Designing a minibinder against transmembrane protein 126A

The target is transmembrane protein 126A from Reduviidae.

Target sequence: MSVLIQKGKAPEGAVRISREEAIKLQWKLVLDWKPASDVWPFRYGVASLAIGSAISGIMIASHFRRKLKLKDIGRIAMYLPNVVIPSLALPILHQKLVSEPILIQADCPVCIQLRSIVLQNAIGLVYPLILTPLSGYLLASTFATTRLPLLSYTNLGSLINVYRGIIEPFTTRLMALSIFHTVLAIAITESEAKSLFKIQKILYDKLDVDSEPLPISQNS

Starting binder: MKKKLIKEYKSFFKDKNSKVRKFFYEMQKKAKEELLINALIALVAFKLSFKNPKYIIIAIIAIIKIIKIVKKGDKEWKKFRKKARKQ

Here is the predicted structure of the unmutated complex.
Amino acid sequence: MSVLIQKGKAPEGAVRISREEAIKLQWKLVLDWKPASDVWPFRYGVASLAIGSAISGIMIASHFRRKLKLKDIGRIAMYLPNVVIPSLALPILHQKLVSEPILIQADCPVCIQLRSIVLQNAIGLVYPLILTPLSGYLLASTFATTRLPLLSYTNLGSLINVYRGIIEPFTTRLMALSIFHTVLAIAITESEAKSLFKIQKILYDKLDVDSEPLPISQNS
Amino acid sequence: MKKKLIKEYKSFFKDKNSKVRKFFYEMQKKAKEELLINALIALVAFKLSFKNPKYIIIAIIAIIKIIKIVKKGDKEWKKFRKKARKQ
Repeated sequence: MSVLIQKGKAPEGAVRISREEAIKLQWKLVLDWKPASDVWPFRYGVASLAIGSAISGIMIASHFRRKLKLKDIGRIAMYLPNVVIPSLALPILHQKLVSEPILIQADCPVCIQLRSIVLQNAIGLVYPLILTPLSGYLLASTFATTRLPLLSYTNLGSLINVYRGIIEPFTTRLMALSIFHTVLAIAITESEAKSLFKIQKILYDKLDVDSEPLPISQNS
Repeated sequence: MKKKLIKEYKSFFKDKNSKVRKFFYEMQKKAKEELLINALIALVAFKLSFKNPKYIIIAIIAIIKIIKIVKKGDKEWKKFRKKARKQ
């Protein structure tokens, strides 16, 4: 049975377990659960979030590389920090900020849902949108692939205008990506809540069976 | 007979825990719809603001509604949690 009775601080008459211990117990339950189809959002659902982040990072980086005419220059330097790092960070942050509050039901469901939406869009879209011009401008300036204002703080306004010109034709795709991330985050967060409800119901049923047959139960 | 007794016992425990879970899930389902609609409004208004800056005002209104939805949900959750703890 899950002993996660924490709906905030220690409820009266309940077993007292620290928040960290409760989270560890719930993660062990989810990770050891069979069949995996009952707990797939907690185990593998975050992979879909990572893939979504990878898709958006690739699209943003490729768009900037196309506009700055970088071709094959610095592919690792732009794709690694804009695609690989967010795709690895997003599952970890989702599990820490969204999945764990769902597992112990510590926070308001509305707050958890907003947190999931914000996290997905921040890591999947905003992070690459900020980082890509930094690396792309450096590469384009170093290899002289496109005429850019000097990379200095005195030309910041000109660099922002160049950025706006690069991103403006991409804004429709950016909106579509943001809608995609929002829907994906909502779907995965809701699936996590459904999965938790299902496994706890099954666990209660199994606990009841194990606790009752004992007085005359024999090994045959 | 043993299966019948187990069903009645499960129904009793199920109701106690299921009320908290149903409330959690119902809030999440309602929040999903409200947050999605306002997020979509904010995104569309922001995209349209590149053509006409007046649309940024609509985006700000949608964001304010999202903040109000979250605050209202937090208050409702805390009230329910206090009630459940007293029983």

All structures and binding effects described here, however plausible, are computed rather than measured.

1. The starting binder is the first template, meaning the best design so far. Its Arg21 meets target Gln105 and hydrogen-bonds to Gln200, Leu35 contacts target Gln113 and Ile117, and Leu43 contacts target Ser178 and Ile179. Would a candidate with Arg21Glu, Leu35Ala and Leu43Phe be preferred? Result: No, the template is predicted to bind far better. The candidate cannot be placed reliably, so the charge reversal, smaller side chain and bulkier ring cannot be judged separately.

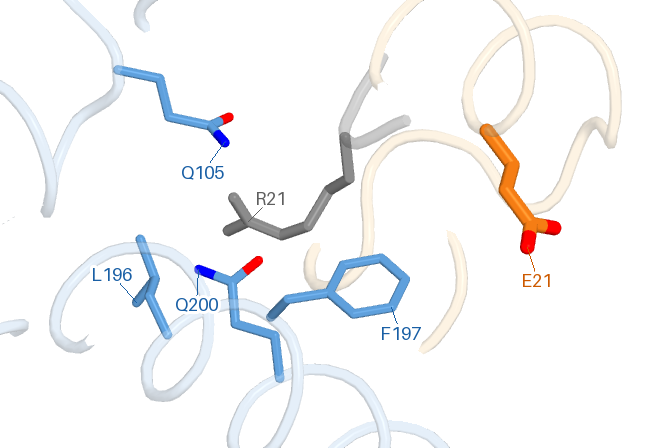
Arg21Glu, overlaid on the earlier pose near target Gln105, Leu196, Phe197 and Gln200, with the old side chain gray, the new one orange and target residues blue. Only one of the repeated predictions is pictured each time, with dashes for its possible hydrogen bonds; the discussion ignores those that don't recur across predictions.

2. Binder Ile6 has no lasting contact, while Lys47 lies against target Thr171, Thr172 and Met175, hydrogen-bonding to Thr172. Do Ile6Leu and Lys47Arg make a better or a worse binder? Result: A better one, by prediction, and it becomes the template. The binder repositions, Leu6 reaches target Leu203, and Arg47 hydrogen-bonds to both threonines. Either the hydrophobic contact or arginine's extra hydrogen-bond donors could be responsible.

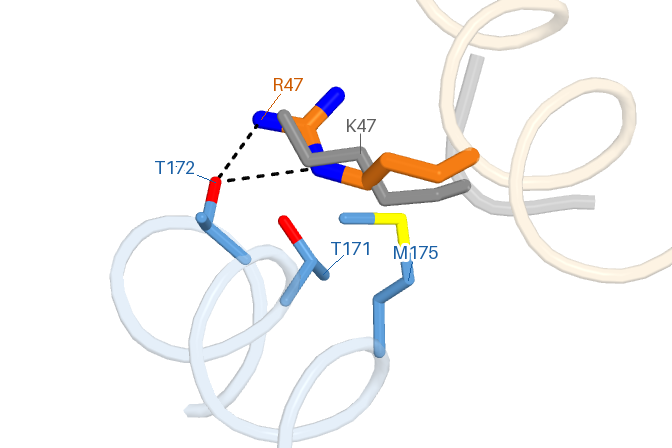
Lys47Arg beside target Thr171, Thr172 and Met175.

3. Arg85, in the binder's second helix, makes no sustained target contact. Does Arg85Gly help or hurt? Result: Neither, as modelled, so the template stays. The pose moves, but glycine also makes no lasting contact, suggesting that this side chain is dispensable.

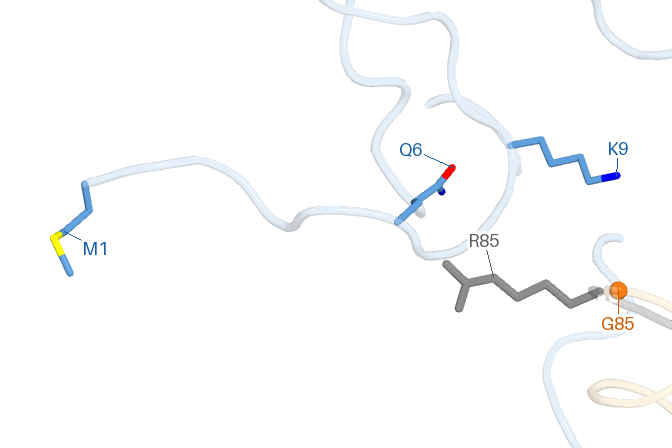
Arg85Gly with target Met1, Gln6 and Lys9.

4. Lys3, early in the binder's first helix, only grazes target Ile216. If the template acquires Lys3Arg, which way would binding move? Result: Probably nowhere; the prediction stays flat and the mutation is dropped. Arginine keeps the charge and finds no steady partner.

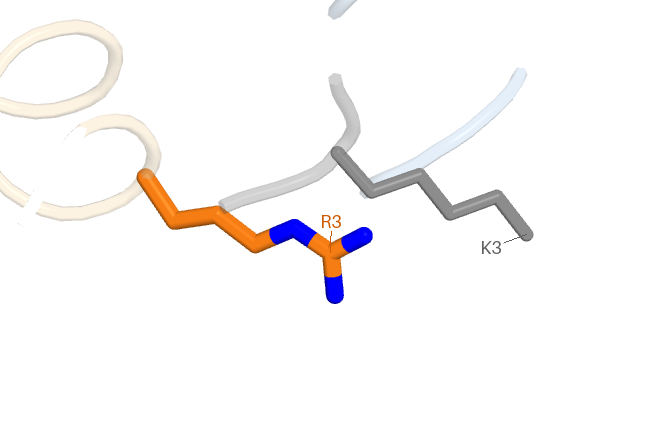
Lys3Arg, with the old binder overlaid on the new pose and no target residue close enough to draw.

5. Binder Phe50 rests against target Thr171. Does the Phe50Leu candidate lose affinity? Result: No, predicted affinity is preserved, and the template stays. Leucine keeps the contact, so an aromatic ring seems unnecessary here.

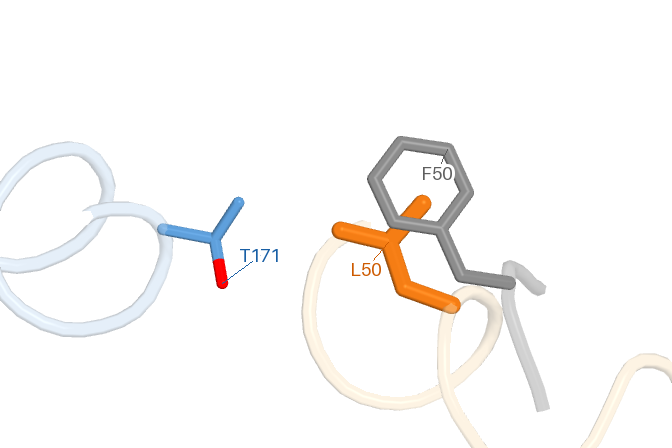
Phe50Leu beside target Thr171.

6. Ile69, in the binder's second helix, brushes target Val110. What is the effect of Ile69Trp on predicted binding? Result: Negative, so it is discarded. Tryptophan presses against Val110, the binder moves, and its Gln28 gains contact with target Gln113. The added contacts do not explain the loss, though the large ring may force a less favorable fit.

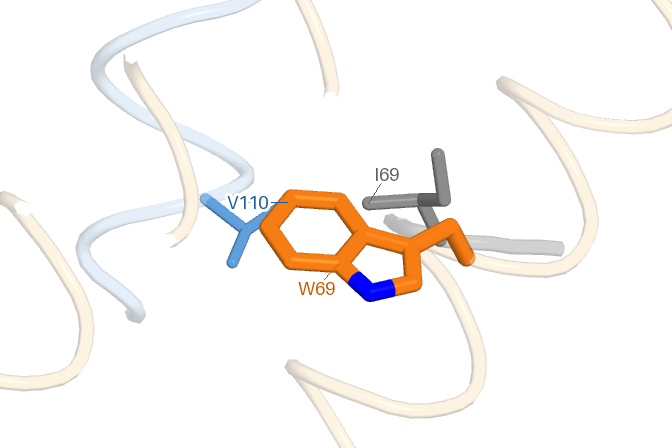
Ile69Trp beside target Val110.

7. Binder Tyr9 contacts target Leu29, and Leu36 contacts target Ile186. Would a candidate with Tyr9Phe and Leu36Ile be preferred? Result: No, the template is expected to bind far better. In an altered pose, Phe9 disengages and Ile36 still meets Ile186. Binder Gln28 reaches target Gln113, and binder Lys14 forms a salt bridge with target Asp205. Isoleucine suits helices less well than leucine, but neither mutation is isolated and the contacts leave so large a loss unexplained.

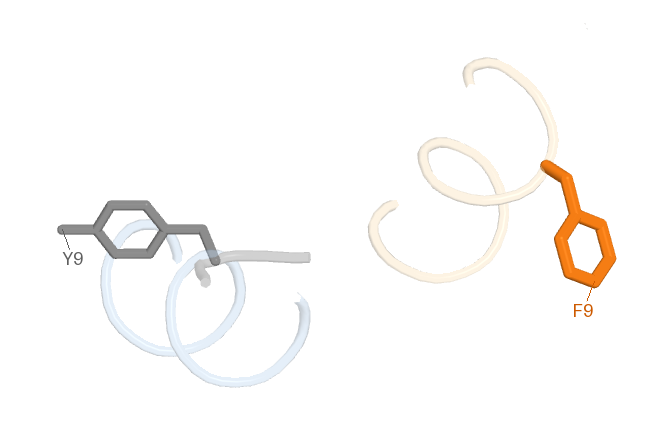
Tyr9Phe, with the old binder overlaid on the new pose and no target residue close enough to draw.

8. Binder Phe24 sits among target Ile102, Gln105, Pro109 and Ile112, while Tyr25 lies against target Lys194. Do Phe24Ile and Tyr25Arg make a better or a worse binder? Result: A far worse one, by prediction, and it is rejected. Ile24 meets only target Pro109 and Phe197, and Arg25 disengages. As the binder shifts, its Arg21 and Leu35 lose target Gln200 and Gln113, though its Lys10 pairs with target Asp208. Removing neighboring rings may undermine the packing, and Lys194 may repel the arginine.

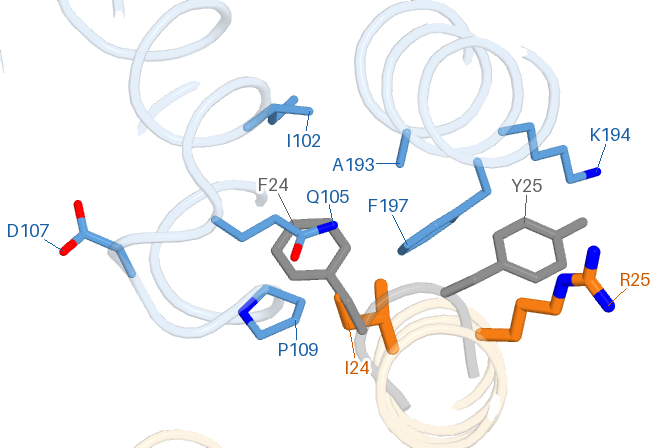
Phe24Ile and Tyr25Arg near target Ile102, Gln105, Pro109, Lys194 and Phe197.

9. Binder Gln28 touches target Pro109, Glu190 and Ala193 and hydrogen-bonds to Gln113; Leu36 meets target Ile186. Do Gln28Thr and Leu36Phe help or hurt? Result: Neither, as computed, so the template stays. With the pose changed, Thr28 loses Pro109 but bonds to Gln113 through its backbone, while Phe36 adds target Val183. The gains and losses may cancel.

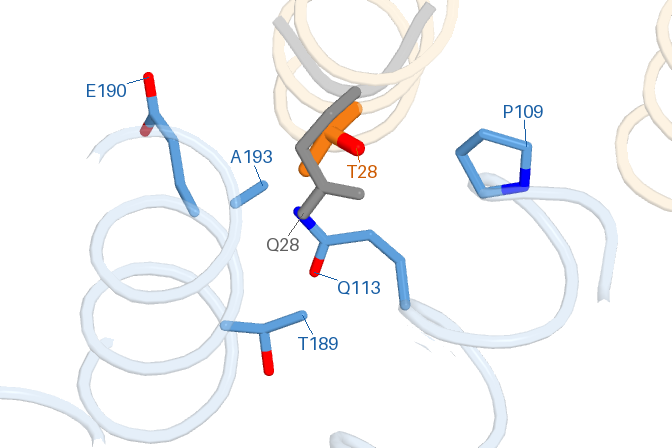
Gln28Thr among target Pro109, Gln113, Thr189, Glu190 and Ala193.

10. Binder Arg21 now lies against target Phe197 and Gln200. If the template acquires Arg21Pro, which way would binding move? Result: Upward, most likely; the predicted gain makes this the template. Pro21 keeps those contacts and adds target Gln105. Binder Phe13 reaches target Gln200, Phe24 reaches target Ala193, and the Asp15 backbone hydrogen-bonds to target Tyr204. Although proline often strains helices, a compact, uncharged residue here may let the binder settle closer.

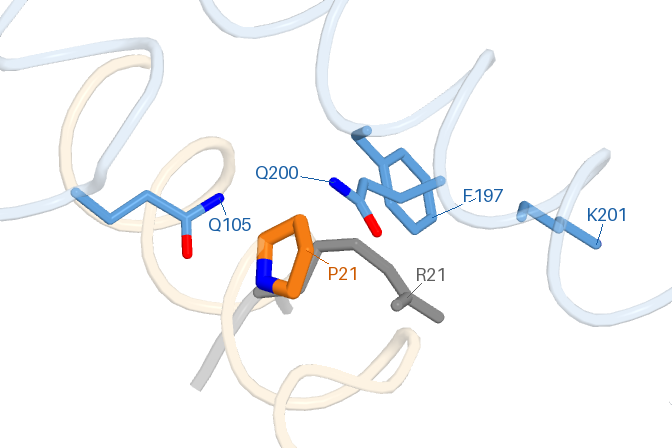
Arg21Pro near target Gln105, Phe197, Gln200 and Lys201.

11. Binder Tyr9 contacts target Leu25, Leu29 and Leu203, the Lys14 backbone bonds to target Tyr204, and Phe24 fills the patch around target Pro109. Does a candidate with Tyr9His, Lys14Arg and Phe24Leu lose affinity? Result: No, modelled affinity is preserved, and the template stays. His9 and Arg14 disengage, and Leu24 touches only target Gln105. The binder resettles, trading other contacts for new ones at target Val110, Gln113 and Leu114, which may compensate.

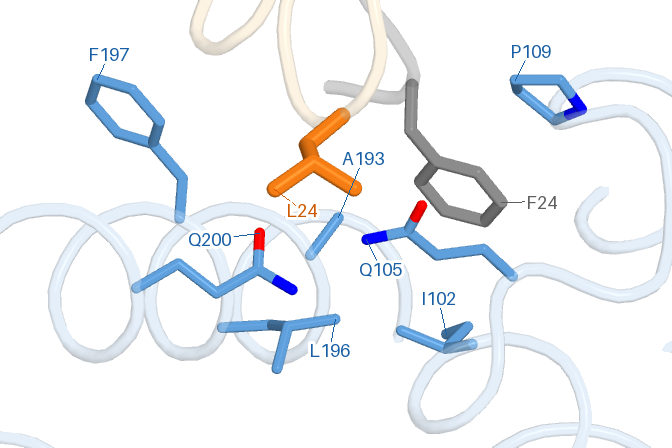
Phe24Leu near target Ile102, Gln105, Pro109 and Ala193.

12. Binder Lys29 only skims target Glu190. What is the predicted effect of Lys29Gly? Result: Neutral, so it is not kept. Gly29 has no stable contact. The pose changes, gaining contacts at target Pro109, Val110 and Gln113 while losing some at Gln105, Gln200 and Tyr204, apparently an even exchange.

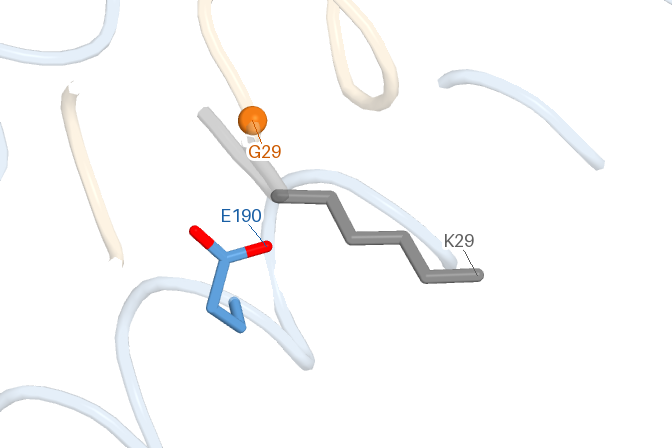
Lys29Gly near target Glu190.

13. Neither Met1, at the binder's tip, nor Lys3 holds a target contact. Would a candidate with Met1Gln and Lys3Tyr be preferred? Result: No; neither design is predicted to bind better, and the template stays. Both positions remain unengaged. New contacts elsewhere, including a salt bridge from binder Lys10 to target Asp208, bring no evident benefit.

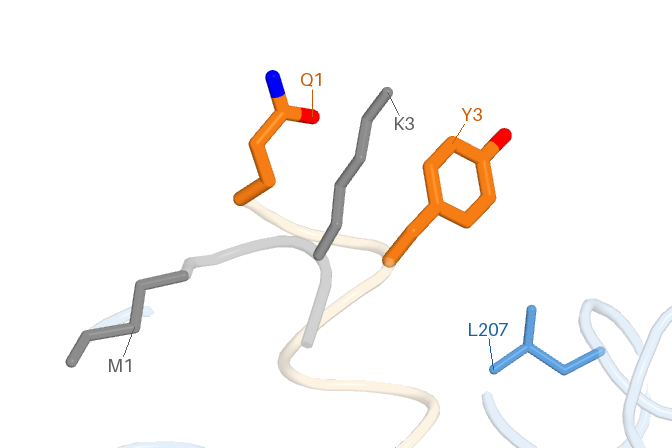
Lys3Tyr and Met1Gln near target Leu207, with the old binder overlaid on the new pose.

14. Binder Leu5 leans on target Lys28. Does Leu5Pro make a better or a worse binder? Result: Neither; predicted binding stays comparable, and the mutation is dropped. Proline gives up the contact and the binder moves, its Tyr25 gaining target Glu190 as its Phe13 loses target Gln200. Proline may be tolerable this near the start of the helix.

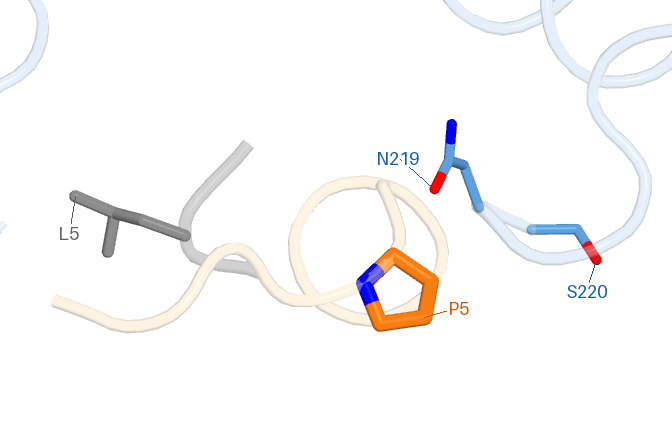
Leu5Pro near target Asn219 and Ser220, with the old binder overlaid on the new pose.

15. Binder Ser18 grazes target Phe197 and Tyr204, Pro21 contacts target Gln105, Phe197 and Gln200, and Gln28 contacts target Pro109, Gln113 and Thr189. Do Ser18Leu, Pro21Thr and Gln28Met help or hurt? Result: They help, by prediction, giving a new template. Leu18 nestles against target Phe197, Gln200, Lys201 and Tyr204. Thr21 hydrogen-bonds to Gln105 and Gln200 and touches target Leu196, while Met28 adds target Ile112, Glu190 and Ala193. Fuller nonpolar packing and a hydroxyl between the glutamines plausibly outweigh the lost bond from binder Asp15 to Tyr204, though no single mutation can be credited.

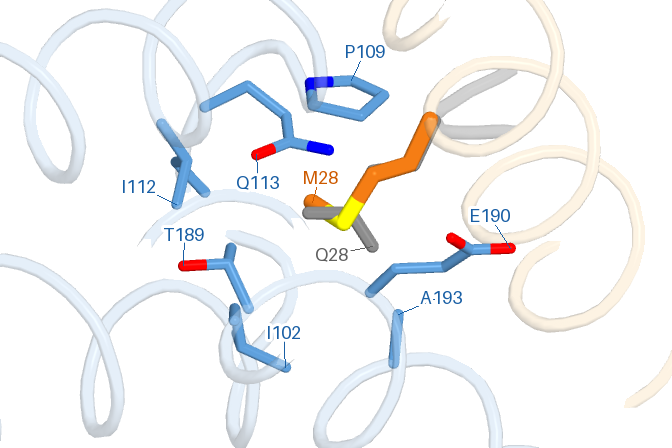
Gln28Met among target Pro109, Ile112, Gln113, Thr189, Glu190 and Ala193.

16. Binder Lys3 still has no steady partner. If this template acquires Lys3Tyr alone, which way would binding move? Result: Probably nowhere; the prediction is level and the template stays. Tyrosine reaches target Asp210, but this peripheral contact seems to add little.

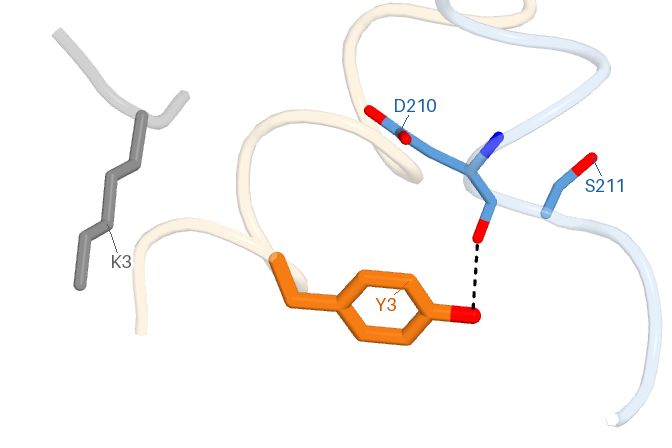
Lys3Tyr near target Asp210 and Ser211, with the old binder overlaid on the new pose.

17. Binder Lys10 contacts target Leu207, Lys14 brushes target Tyr204 and Asp208, and Arg47 bonds to target Thr171 and Thr172 beside Met175. Does a candidate with Lys10Tyr, Lys14Asn and Arg47Ser lose affinity? Result: No, computed affinity holds, and the template stays. Tyr10 keeps Leu207, Asn14 skims Tyr204, and Ser47 meets target Leu174 and Met175 without the threonine bonds. Other contacts with target Val110, Thr171 and Ile179 lapse, but new ones at Leu25, Leu114 and Ile117 may compensate. Arginine's bonds therefore seem replaceable.

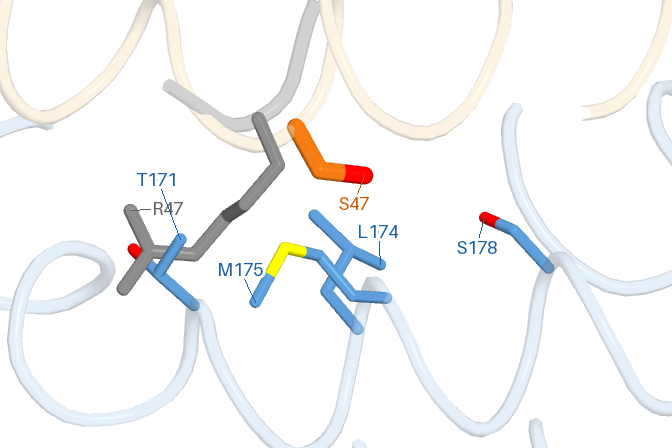
Arg47Ser near target Thr171, Leu174, Met175 and Ser178, with the old binder overlaid on the new pose.

18. Binder Lys4 makes no lasting target contact. What is the predicted effect of Lys4Tyr? Result: Neutral, and the template stays. Tyrosine also finds no partner, which probably explains the unchanged outcome.

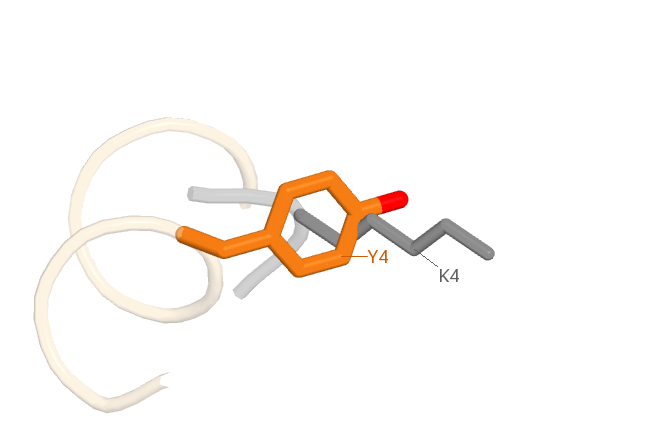
Lys4Tyr, with the old binder overlaid on the new pose and no target residue close enough to draw.

The best design is candidate 15, carrying Ile6Leu, Ser18Leu, Arg21Thr, Gln28Met and Lys47Arg. It is predicted to bind far better than the starting binder, with a confidently modelled interface.

Final binder: MKKKLLKEYKSFFKDKNLKVTKFFYEMMKKAKEELLINALIALVAFRLSFKNPKYIIIAIIAIIKIIKIVKKGDKEWKKFRKKARKQ

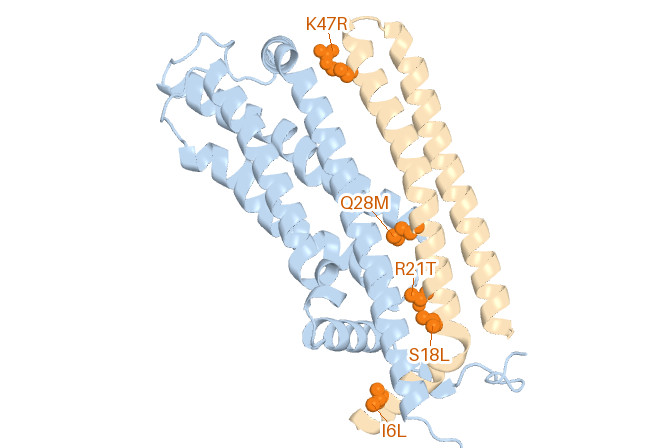
The final complex, with the target pale blue, the binder pale orange and side chains that differ from the start as orange spheres.

The predictions favor a binder whose long first helix carries most of the interface. The clearest preference is for a compact, uncharged residue at binder position 21, near target Gln105 and Gln200. Alongside threonine there, they favor nonpolar leucine at 18 against target Phe197 and Tyr204, and flexible methionine at 28 between target Pro109 and Ala193. Binder Phe24 and Tyr25 supply aromatic packing nearby, although leucine at 24 is tolerated in one combination.

Farther along, binder Lys32 pairs with target Glu190, leucines 36, 40 and 43 cover target Ile186 and Ile179, and Arg47 offers hydrogen bonds to the target threonines without appearing essential. From the second helix, binder Ile66, Val70 and Trp77 cover the target between Gln105 and Leu114, though these positions are untested.

The predictions argue against tryptophan at binder position 69 and, as combinations, against Phe24Ile with Tyr25Arg, Tyr9Phe with Leu36Ile, and Arg21Glu with Leu35Ala and Leu43Phe. Mutations in the binder's first five residues or at position 85 offer no predicted gain.